# Reading an antibody interface: an Fv against a LuxR-type helix-turn-helix protein

The starting design is an antibody Fv modelled against helices and adjoining loops of an HTH luxR-type domain-containing protein from Legionellales. Every structure and binding effect described here is a computational prediction, not a measurement.

Target: MTIDHVDNQIIKMIVNGCHVNDIAEDTNKSKRYILYRLSDLKTSFNCKTTPQLIYMLATSGLIK

Starting design: VH: EVQLVQSGAEVKKPGASVKVSCKASGYILPSDSLHWVRQAPGQGLEWIGGIIPKLDIIKYRQKFQGRVTMTADTSTSTVYMELSSLRSEDTAVYYCARLQYVHIGGLLLQLMGVWGQGTLVTVSS VL: DVQVTQSPSSLSASVGDRVTITCRSSQSLLSSDGVNMLSWYLHKPGKAPQLLIYEASNLHSGVPDRFSGSGSGTDFTLTISSLQPEDFATYYCMQLFDNPWTFGQGTKVEIK

This is the structural model for those sequences.
């Protein structure tokens, strides 16, 4: 999986509790695009749900 | 069953830098982070910082900010820790360790169970 | 910073004894998801630290079941139900609740 600058912003914002609409606005991407990238991230992290993805990122000790 | 293999022991003079490598023998998941921990003689364990190689996300303990640099080469599954301006109190065994997440019965559990063998860095005049 | 303090700093015991080591945190280690972010390690000279217990009470794969972890919030205990000769080591608790991650000062267990 290739992680780009939009994915990094998605990760930062989702860990800080931002809604997909806020992420779409901040990245100047469609809500559909953000949801697509989130789905791809969940597959790559071997997660089934967005809360699981957030848990992994937030507990890593390295994000925020 | 990922293993972490570290580079060999180093002897350095005060003021020099040391770069320790930690190679994973297998696939590193995007969720994996690698952390560096040291133990000076007669002392306990001290966390230095860590890196999520696939995301290039890095954080250092404040005490080491400005002297430590962590990098990753994802093509070789290797992470590095460089410590500069070495002092005698930096003499320690340096470990890398893998933070991972496992799925058990619908739960997602966090553990740091895979450690490298350690790298002795000796700083002496 | 979150501080964790172990008790005792050292102990002597015989093979077969029940051993308990405590770890006390300066603040609760219970996450918003109800998980206690504390691990226990065994460390022998010349070897890498060995994970025994993660998330306060989960026994790591391959660790003998004489080891157990208990506690929640600020007070945690590692128990060895029947001490074996290979259990001579220094034991550390580690909090993973907040950055910087910190270890207890260690408990040296000596076989009498």
């Amino acid at each position: 999986m290739t992680i780009d600058h939009v994915d990094n912003q998605i990760i930062k914002m989702i860990v800080n509790g931002c809604h997909v609409n806020d992420i779409a606005e901040d990245t100047n991407k469609s809500k559909r695009y953000i949801l697509y990238r989130l789905s791809d991230l969940k597959t790559s992290f071997n997660c089934k749900t967005t809360p699981q993805l957030i848990y992994m990122l937030a507990t890593s000790g390295l994000i925020k | 069953e990922v293993q972490l293999v570290q580079s060999g022991a180093e002897v350095k003079k005060p003021g020099a830098s040391v770069k320790v490598s930690c190679k994973a023998s297998g696939y590193i998941l995007p969720s994996d982070s690698l952390h560096w921990v040291r133990q000076a003689p007669g002392q306990g364990l001290e966390w230095i910082g860590g890196i999520i190689p696939k995301l290039d996300i890095i954080k250092y303990r404040q005490k080491f900010q400005g002297r430590v640099t962590m990098t990753a080469d994802t093509s070789t599954s290797t992470v590095y820790m460089e410590l500069s301006s070495l002092r005698s109190e930096d003499t320690a065994v340096y470990y890398c360790a893998r933070l991972q997440y496992v799925h058990i019965g619908g739960l997602l559990l966090q553990l740091m169970g895979v450690w490298g063998q350690g790298t002795l860095v000796t700083v002496s005049s | 910073d979150v501080q964790v303090t172990q008790s005792p700093s050292s102990l002597s015991a015989s093979v077969g004894d029940r051993v308990t080591i405590t770890c006390r945190s300066s603040q609760s280690l219970l996450s918003s998801d109800g998980v206690n972010m504390l691990s226990w390690y065994l460390h022998k000279p010349g070897k890498a630290p060995q994970l025994l217990i993660y998330e306060a009470s989960n026994l790591h794969s391959g660790v003998p079941d004489r080891f157990s972890g208990s506690g929640s919030g600020t007070d945690f205990t590692l128990t060895i139900s029947s001490l074996q000769p290979e259990d001579f080591a220094t034991y550390y608790c580690m909090q993973l609740f907040d950055n910087p991650w910190t270890f207890g000062q260690g408990t040296k267990v000596e076989i009498k």

Numbering runs sequentially along each chain. Heavy-chain CDR-H2 lays I52, L55 and I57 on a hydrophobic patch formed by target I3, I11, F45, L62 and I63. In CDR-H3, Y101 rests against target Y55 and M56 and hydrogen-bonds to the end of their helix. The light chain meets target Y55 and the stretch from T59 to G61.

Each mutant is built on, and compared with, the best design so far.

## 1. Heavy-chain S31V + I51W + I52H

In the S31V + I51W + I52H mutant, the binder's predicted hold on the target is weaker. Beforehand, heavy-chain S31 meets target F45, I51 grazes target L62, and I52 lies against target L62 and I63. The mutant cannot be placed reliably, and no single change can be blamed.

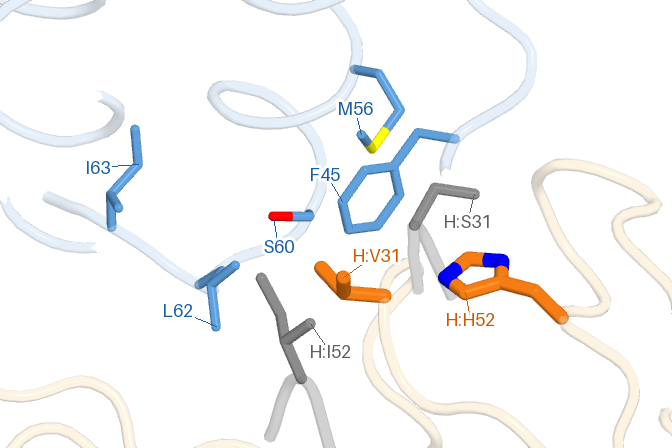
Heavy-chain S31V and I52H near target F45, L62 and I63, with old side chains gray, new ones orange and target residues blue. Each close-up shows one of several predicted models, with close polar atoms joined by dashes; a bond that most other predictions lack is treated as absent in the text.

## 2. Heavy-chain H35Q + I52F + L108Y

The complex bearing H35Q + I52F + L108Y is predicted to be about as tight as the starting one. The binder sits differently, however. Heavy-chain position 35 loses target L62, F52 moves to target V15, I54 and A58, and Y108 trades target M56 for P51 while keeping Q52 and Y55. These changes are not carried forward.

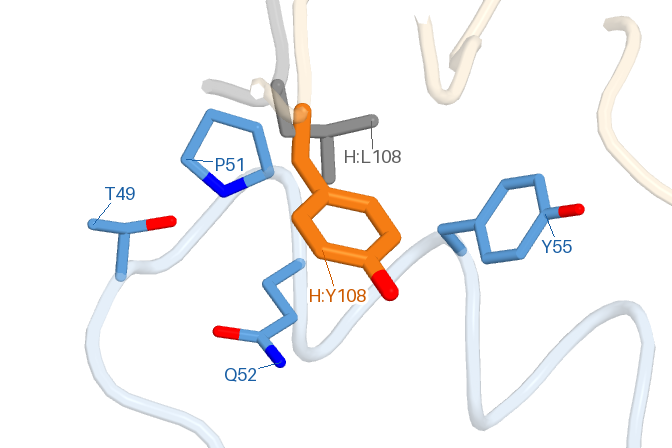
Heavy-chain L108Y near target P51, Q52 and Y55, with the old binder laid onto the new pose.

## 3. Heavy-chain I51L

If I51L is made, binding is expected to be comparable. Both isomers only brush target L62, so the position of the branch probably matters little. The starting design stays.

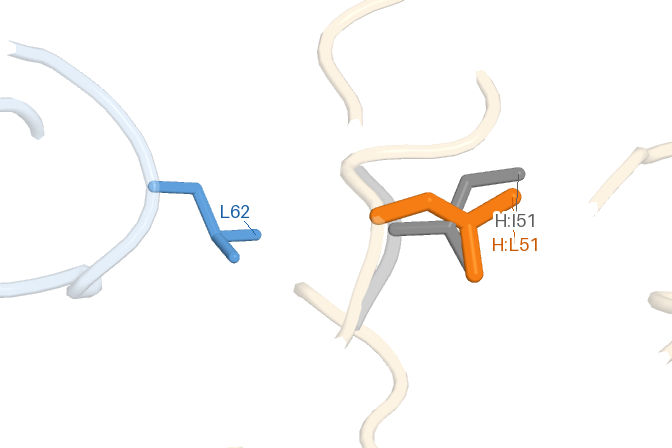
Heavy-chain I51L beside target L62.

## 4. Heavy-chain P30N + I57V + light-chain E55M

With P30N + I57V + E55M, the modelled hold is weaker. Originally, heavy-chain P30 rests on target S44 and F45, heavy-chain I57 covers target L62 and I63, and light-chain E55 hydrogen-bonds to target Y55. Valine offers less nonpolar surface and methionine is a poor hydrogen-bond acceptor, but without a dependable structure these remain possible causes only.

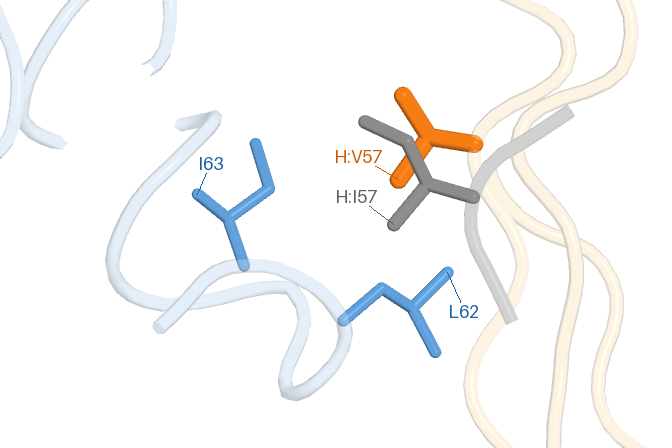
Heavy-chain I57V beside target L62 and I63.

## 5. Heavy-chain I52L + H103N + light-chain W101Y

The complex carrying I52L + H103N + W101Y is predicted to be looser. The changes affect separate contacts: heavy-chain I52 with target L62 and I63, heavy-chain H103 with the backbone of target N46, and light-chain W101 with target S60 and G61. The new arrangement is uncertain, and the effects cannot be separated.

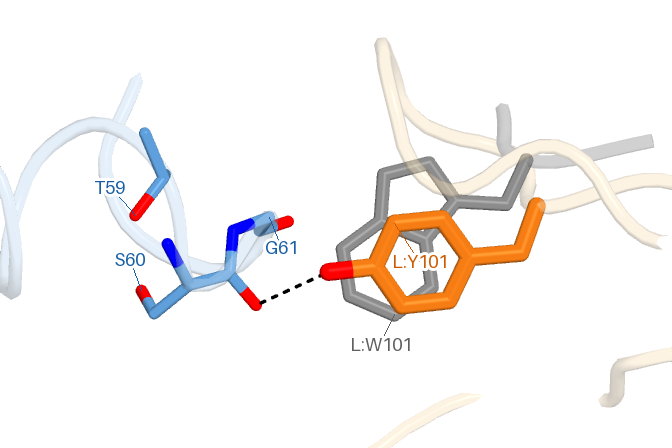
Light-chain W101Y near target T59, S60 and G61.

## 6. Heavy-chain K54S

If K54S is made, binding is expected to be better. The lysine only grazes target I3, and the serine lightly touches target M1, I3 and F45. Elsewhere, light-chain D33 gains contact with target Y55, while heavy-chain K59 approaches the like-charged target K64.

Removing a long, charged side chain beside a hydrophobic patch may let the binder settle, although such light contacts do not establish this. K54S is carried forward.

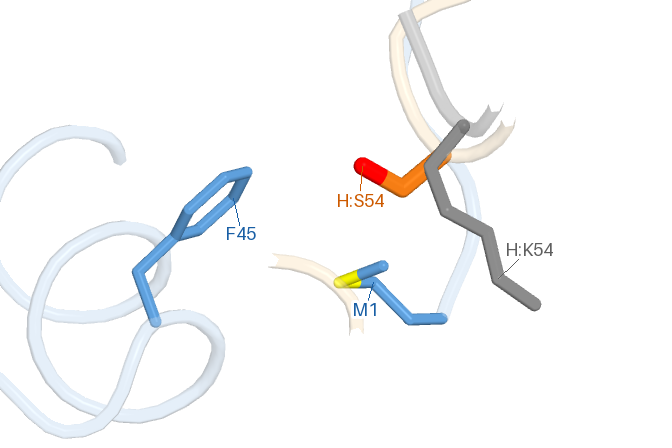
Heavy-chain K54S near target M1 and F45.

## 7. Heavy-chain I57Y

In the I57Y mutant, the predicted hold is far weaker. Isoleucine supplies nonpolar contact with target L62 and I63. No trustworthy placement emerges with tyrosine, so the contacts do not explain the loss in this background.

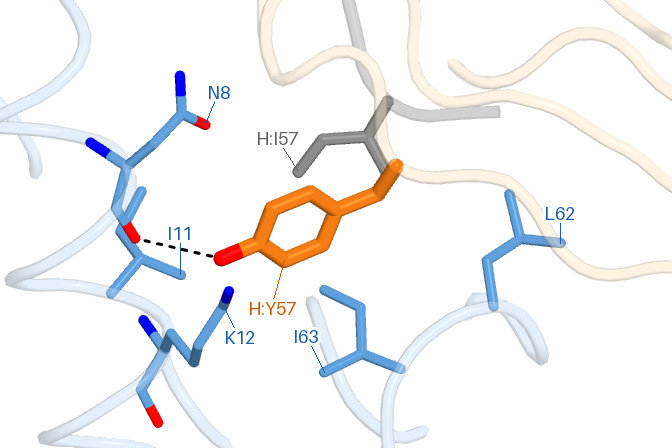
Heavy-chain I57Y near target N8, I11, L62 and I63.

## 8. Heavy-chain I52H

The I52H complex is modelled as looser than that of the best design so far. Histidine leaves target L62 and I63 for F45. Heavy-chain L55 also loses target I3, and light-chain D33 loses target Y55. A polar ring seems a poor substitute for isoleucine against these aliphatic side chains.

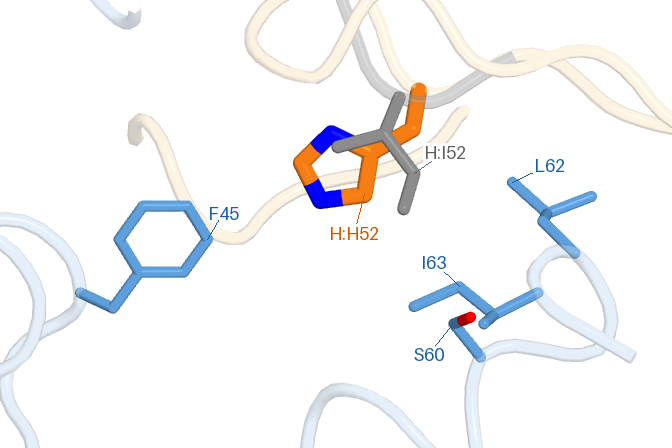
Heavy-chain I52H among target F45, L62 and I63.

## 9. Light-chain D33N

With D33N, predicted binding is comparable. Aspartate and asparagine have similar shapes and both lie against target Y55, which suggests that this contact does not need the charge. D33 stays.

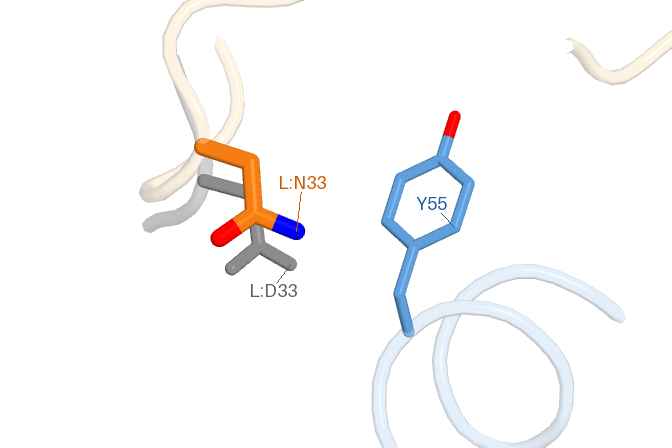
Light-chain D33N beside target Y55.

## 10. Heavy-chain P30L + L55F + light-chain E55D

In the P30L + L55F + E55D mutant, the computed hold is far weaker. In the best design so far, heavy-chain P30 meets target M1, S44 and F45, heavy-chain L55 nestles among target I3, I11 and F45, and light-chain E55 bonds to target Y55. Phenylalanine might crowd its site, or aspartate might fall short of its partner, but there is no reliable structure to test either idea.

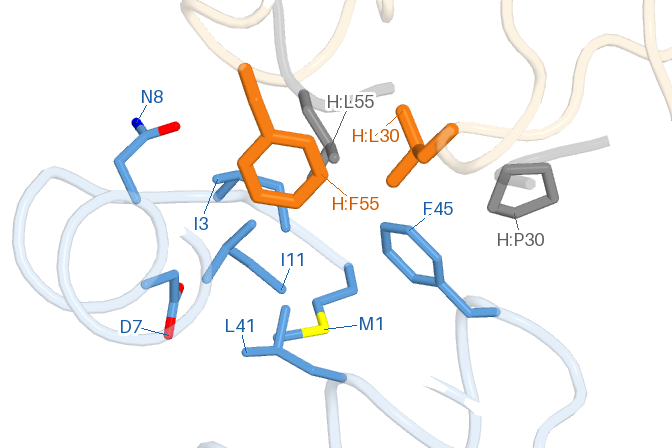
Heavy-chain L55F and P30L near target M1, I3, I11 and F45.

## 11. Heavy-chain S31F

The complex bearing S31F is predicted to be looser. Serine at this stage touches target M56. Phenylalanine keeps that contact and adds target F45, but neighbouring heavy-chain P30 loses target S44. The ring may disturb the seating of the loop by more than its added contact repays.

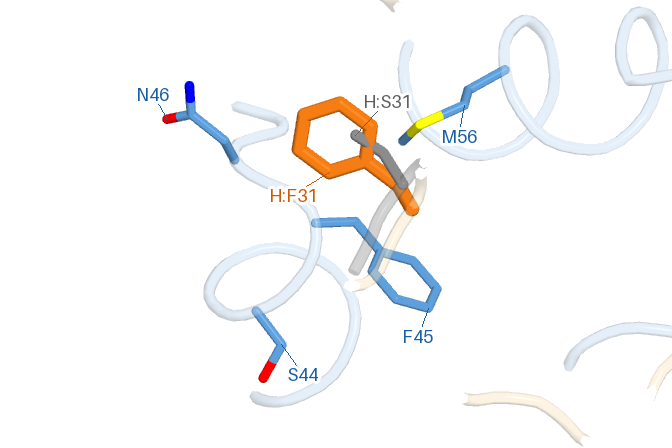
Heavy-chain S31F near target S44, F45 and M56.

## 12. Heavy-chain Y101E

If Y101E is made, binding is expected to be far poorer. The tyrosine lies against target Y55 and M56, and hydrogen-bonds to target T59 and the backbone of M56 and S60. The mutant has no dependable placement. Glutamate probably fails to replace the ring's packing, and its charge would be costly to bury.

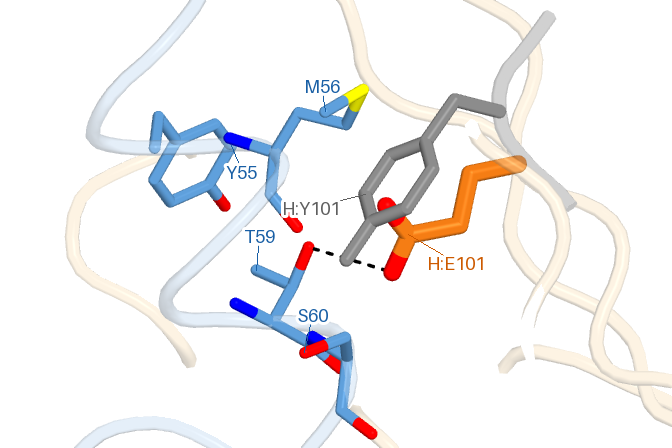
Heavy-chain Y101E among target Y55, M56, T59 and S60.

## 13. Heavy-chain L55Y

In the L55Y mutant, the predicted hold is far weaker. Tyrosine retains leucine's contacts with target I3, I11 and F45 and also reaches L41. However, heavy-chain P30 loses target F45 and heavy-chain I52 loses target I63. The larger side chain probably displaces its neighbours, and its hydroxyl may suit this nonpolar site poorly.

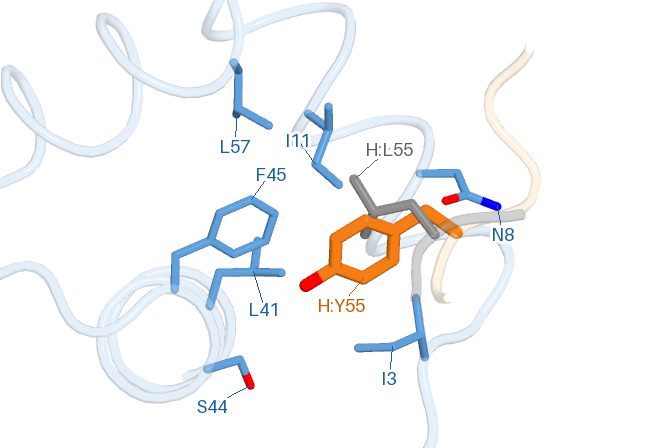
Heavy-chain L55Y among target I3, I11, L41 and F45.

## 14. Heavy-chain I57Y + L107Q + light-chain N99S

The complex bearing I57Y + L107Q + N99S is predicted to be tighter. Heavy-chain Y57 gives up target L62, keeps I63, reaches I11 and hydrogen-bonds to N8. Heavy-chain position 107 has no lasting target contact before or after, and light-chain S99 preserves the bond to the backbone of target G61. Heavy-chain K59 is no longer close to target K64.

The new hydrogen bond and reduced repulsion may help. Yet I57Y alone fares far worse in mutant 7, so its effect appears to depend on one or both companions, for reasons the contacts do not show. All three changes are carried forward.

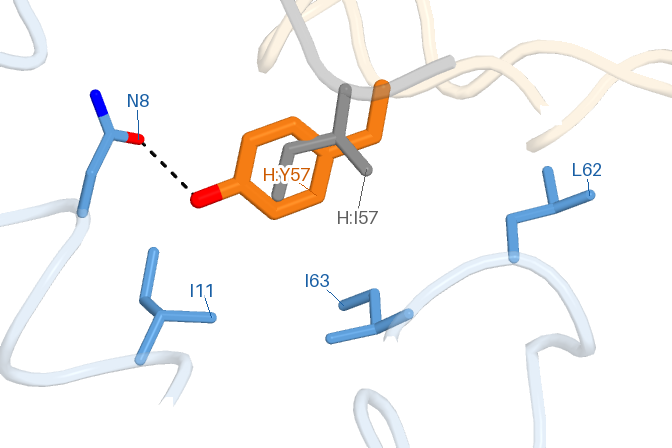
Heavy-chain I57Y among target N8, I11, L62 and I63.

## 15. Heavy-chain L109K

If L109K is made, binding is expected to be better. Leucine only skims target Y55, and lysine makes no persistent target contact. Meanwhile, heavy-chain H103 gains target K48 and heavy-chain P30 loses target S44. The benefit is probably indirect, perhaps a small adjustment of CDR-H3. L109K is carried forward.

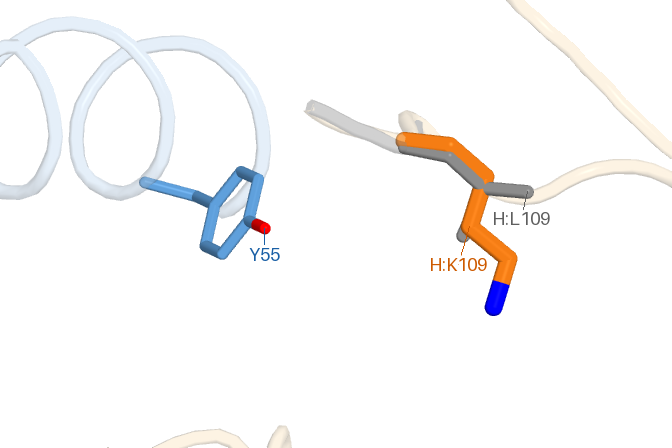
Heavy-chain L109K near target Y55.

## 16. Light-chain S31L

In the S31L mutant, the modelled hold is essentially unchanged. Unlike serine, leucine rests on target Y55, and heavy-chain Q110 gains a backbone hydrogen bond to the same residue. Light-chain D33 loses its contact there, so gains and losses may cancel. The change is not kept.

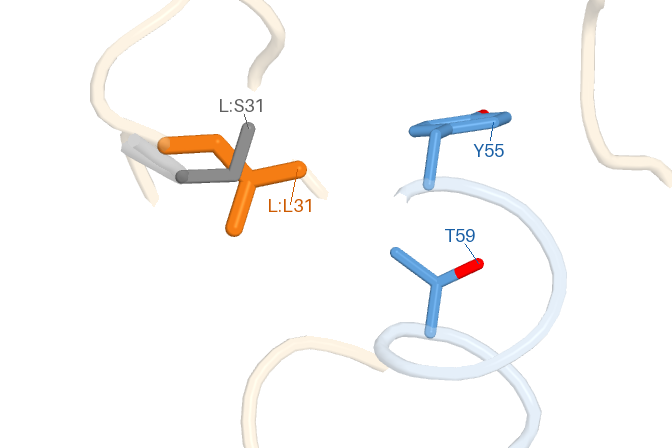
Light-chain S31L near target Y55 and T59.

## 17. Heavy-chain S54T

The S54T complex is predicted to be far looser. Threonine loses serine's light contacts with target M1, I3 and F45, and light-chain S99 no longer lies against target G61. Branching close to the backbone may alter the loop, but these modest differences do not explain so large an effect.

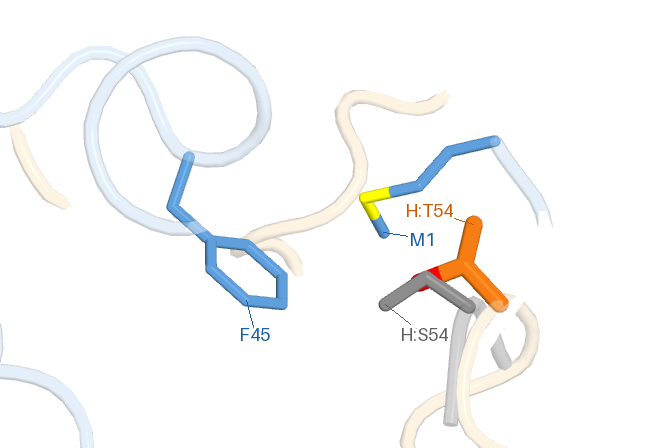
Heavy-chain S54T near target M1 and F45.

## The resulting design and what the target wants

The best design overall is mutant 15, carrying heavy-chain K54S + I57Y + L107Q + L109K and light-chain N99S. Its interface is modelled with confidence, and its predicted binding is far better than that of the starting design.

Final design: VH: EVQLVQSGAEVKKPGASVKVSCKASGYILPSDSLHWVRQAPGQGLEWIGGIIPSLDYIKYRQKFQGRVTMTADTSTSTVYMELSSLRSEDTAVYYCARLQYVHIGGQLKQLMGVWGQGTLVTVSS VL: DVQVTQSPSSLSASVGDRVTITCRSSQSLLSSDGVNMLSWYLHKPGKAPQLLIYEASNLHSGVPDRFSGSGSGTDFTLTISSLQPEDFATYYCMQLFDSPWTFGQGTKVEIK

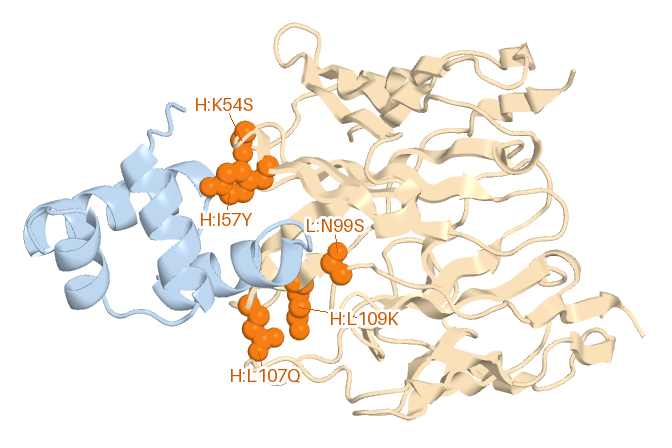
The whole final complex, with the target pale blue, the binder pale orange and side chains that differ from the start as orange spheres.

The predictions favor aliphatic side chains on the target's hydrophobic patch: heavy-chain I52 against target L62 and I63, and heavy-chain L55 against target I3, I11 and F45. Beside them, heavy-chain position 54 does better with serine than with lysine or threonine. At the end of the helix spanning target Y55 to S60, they favor heavy-chain Y101, which combines aromatic packing with hydrogen bonding.

Heavy-chain Y57, reaching target N8, is favored only in the company of heavy-chain Q107 and light-chain S99 among the mutants tried. Lysine is preferred to leucine at heavy-chain 109, despite making no lasting contact. Heavy-chain 51 and light-chain 31 and 33 tolerate the single changes made there.

The predictions argue against histidine at heavy-chain 52, threonine at 54, tyrosine at 55, phenylalanine at 31 and glutamate at 101. Around target F45 in particular, they favor preserving the fit of neighbouring residues over adding contact with a bulkier ring.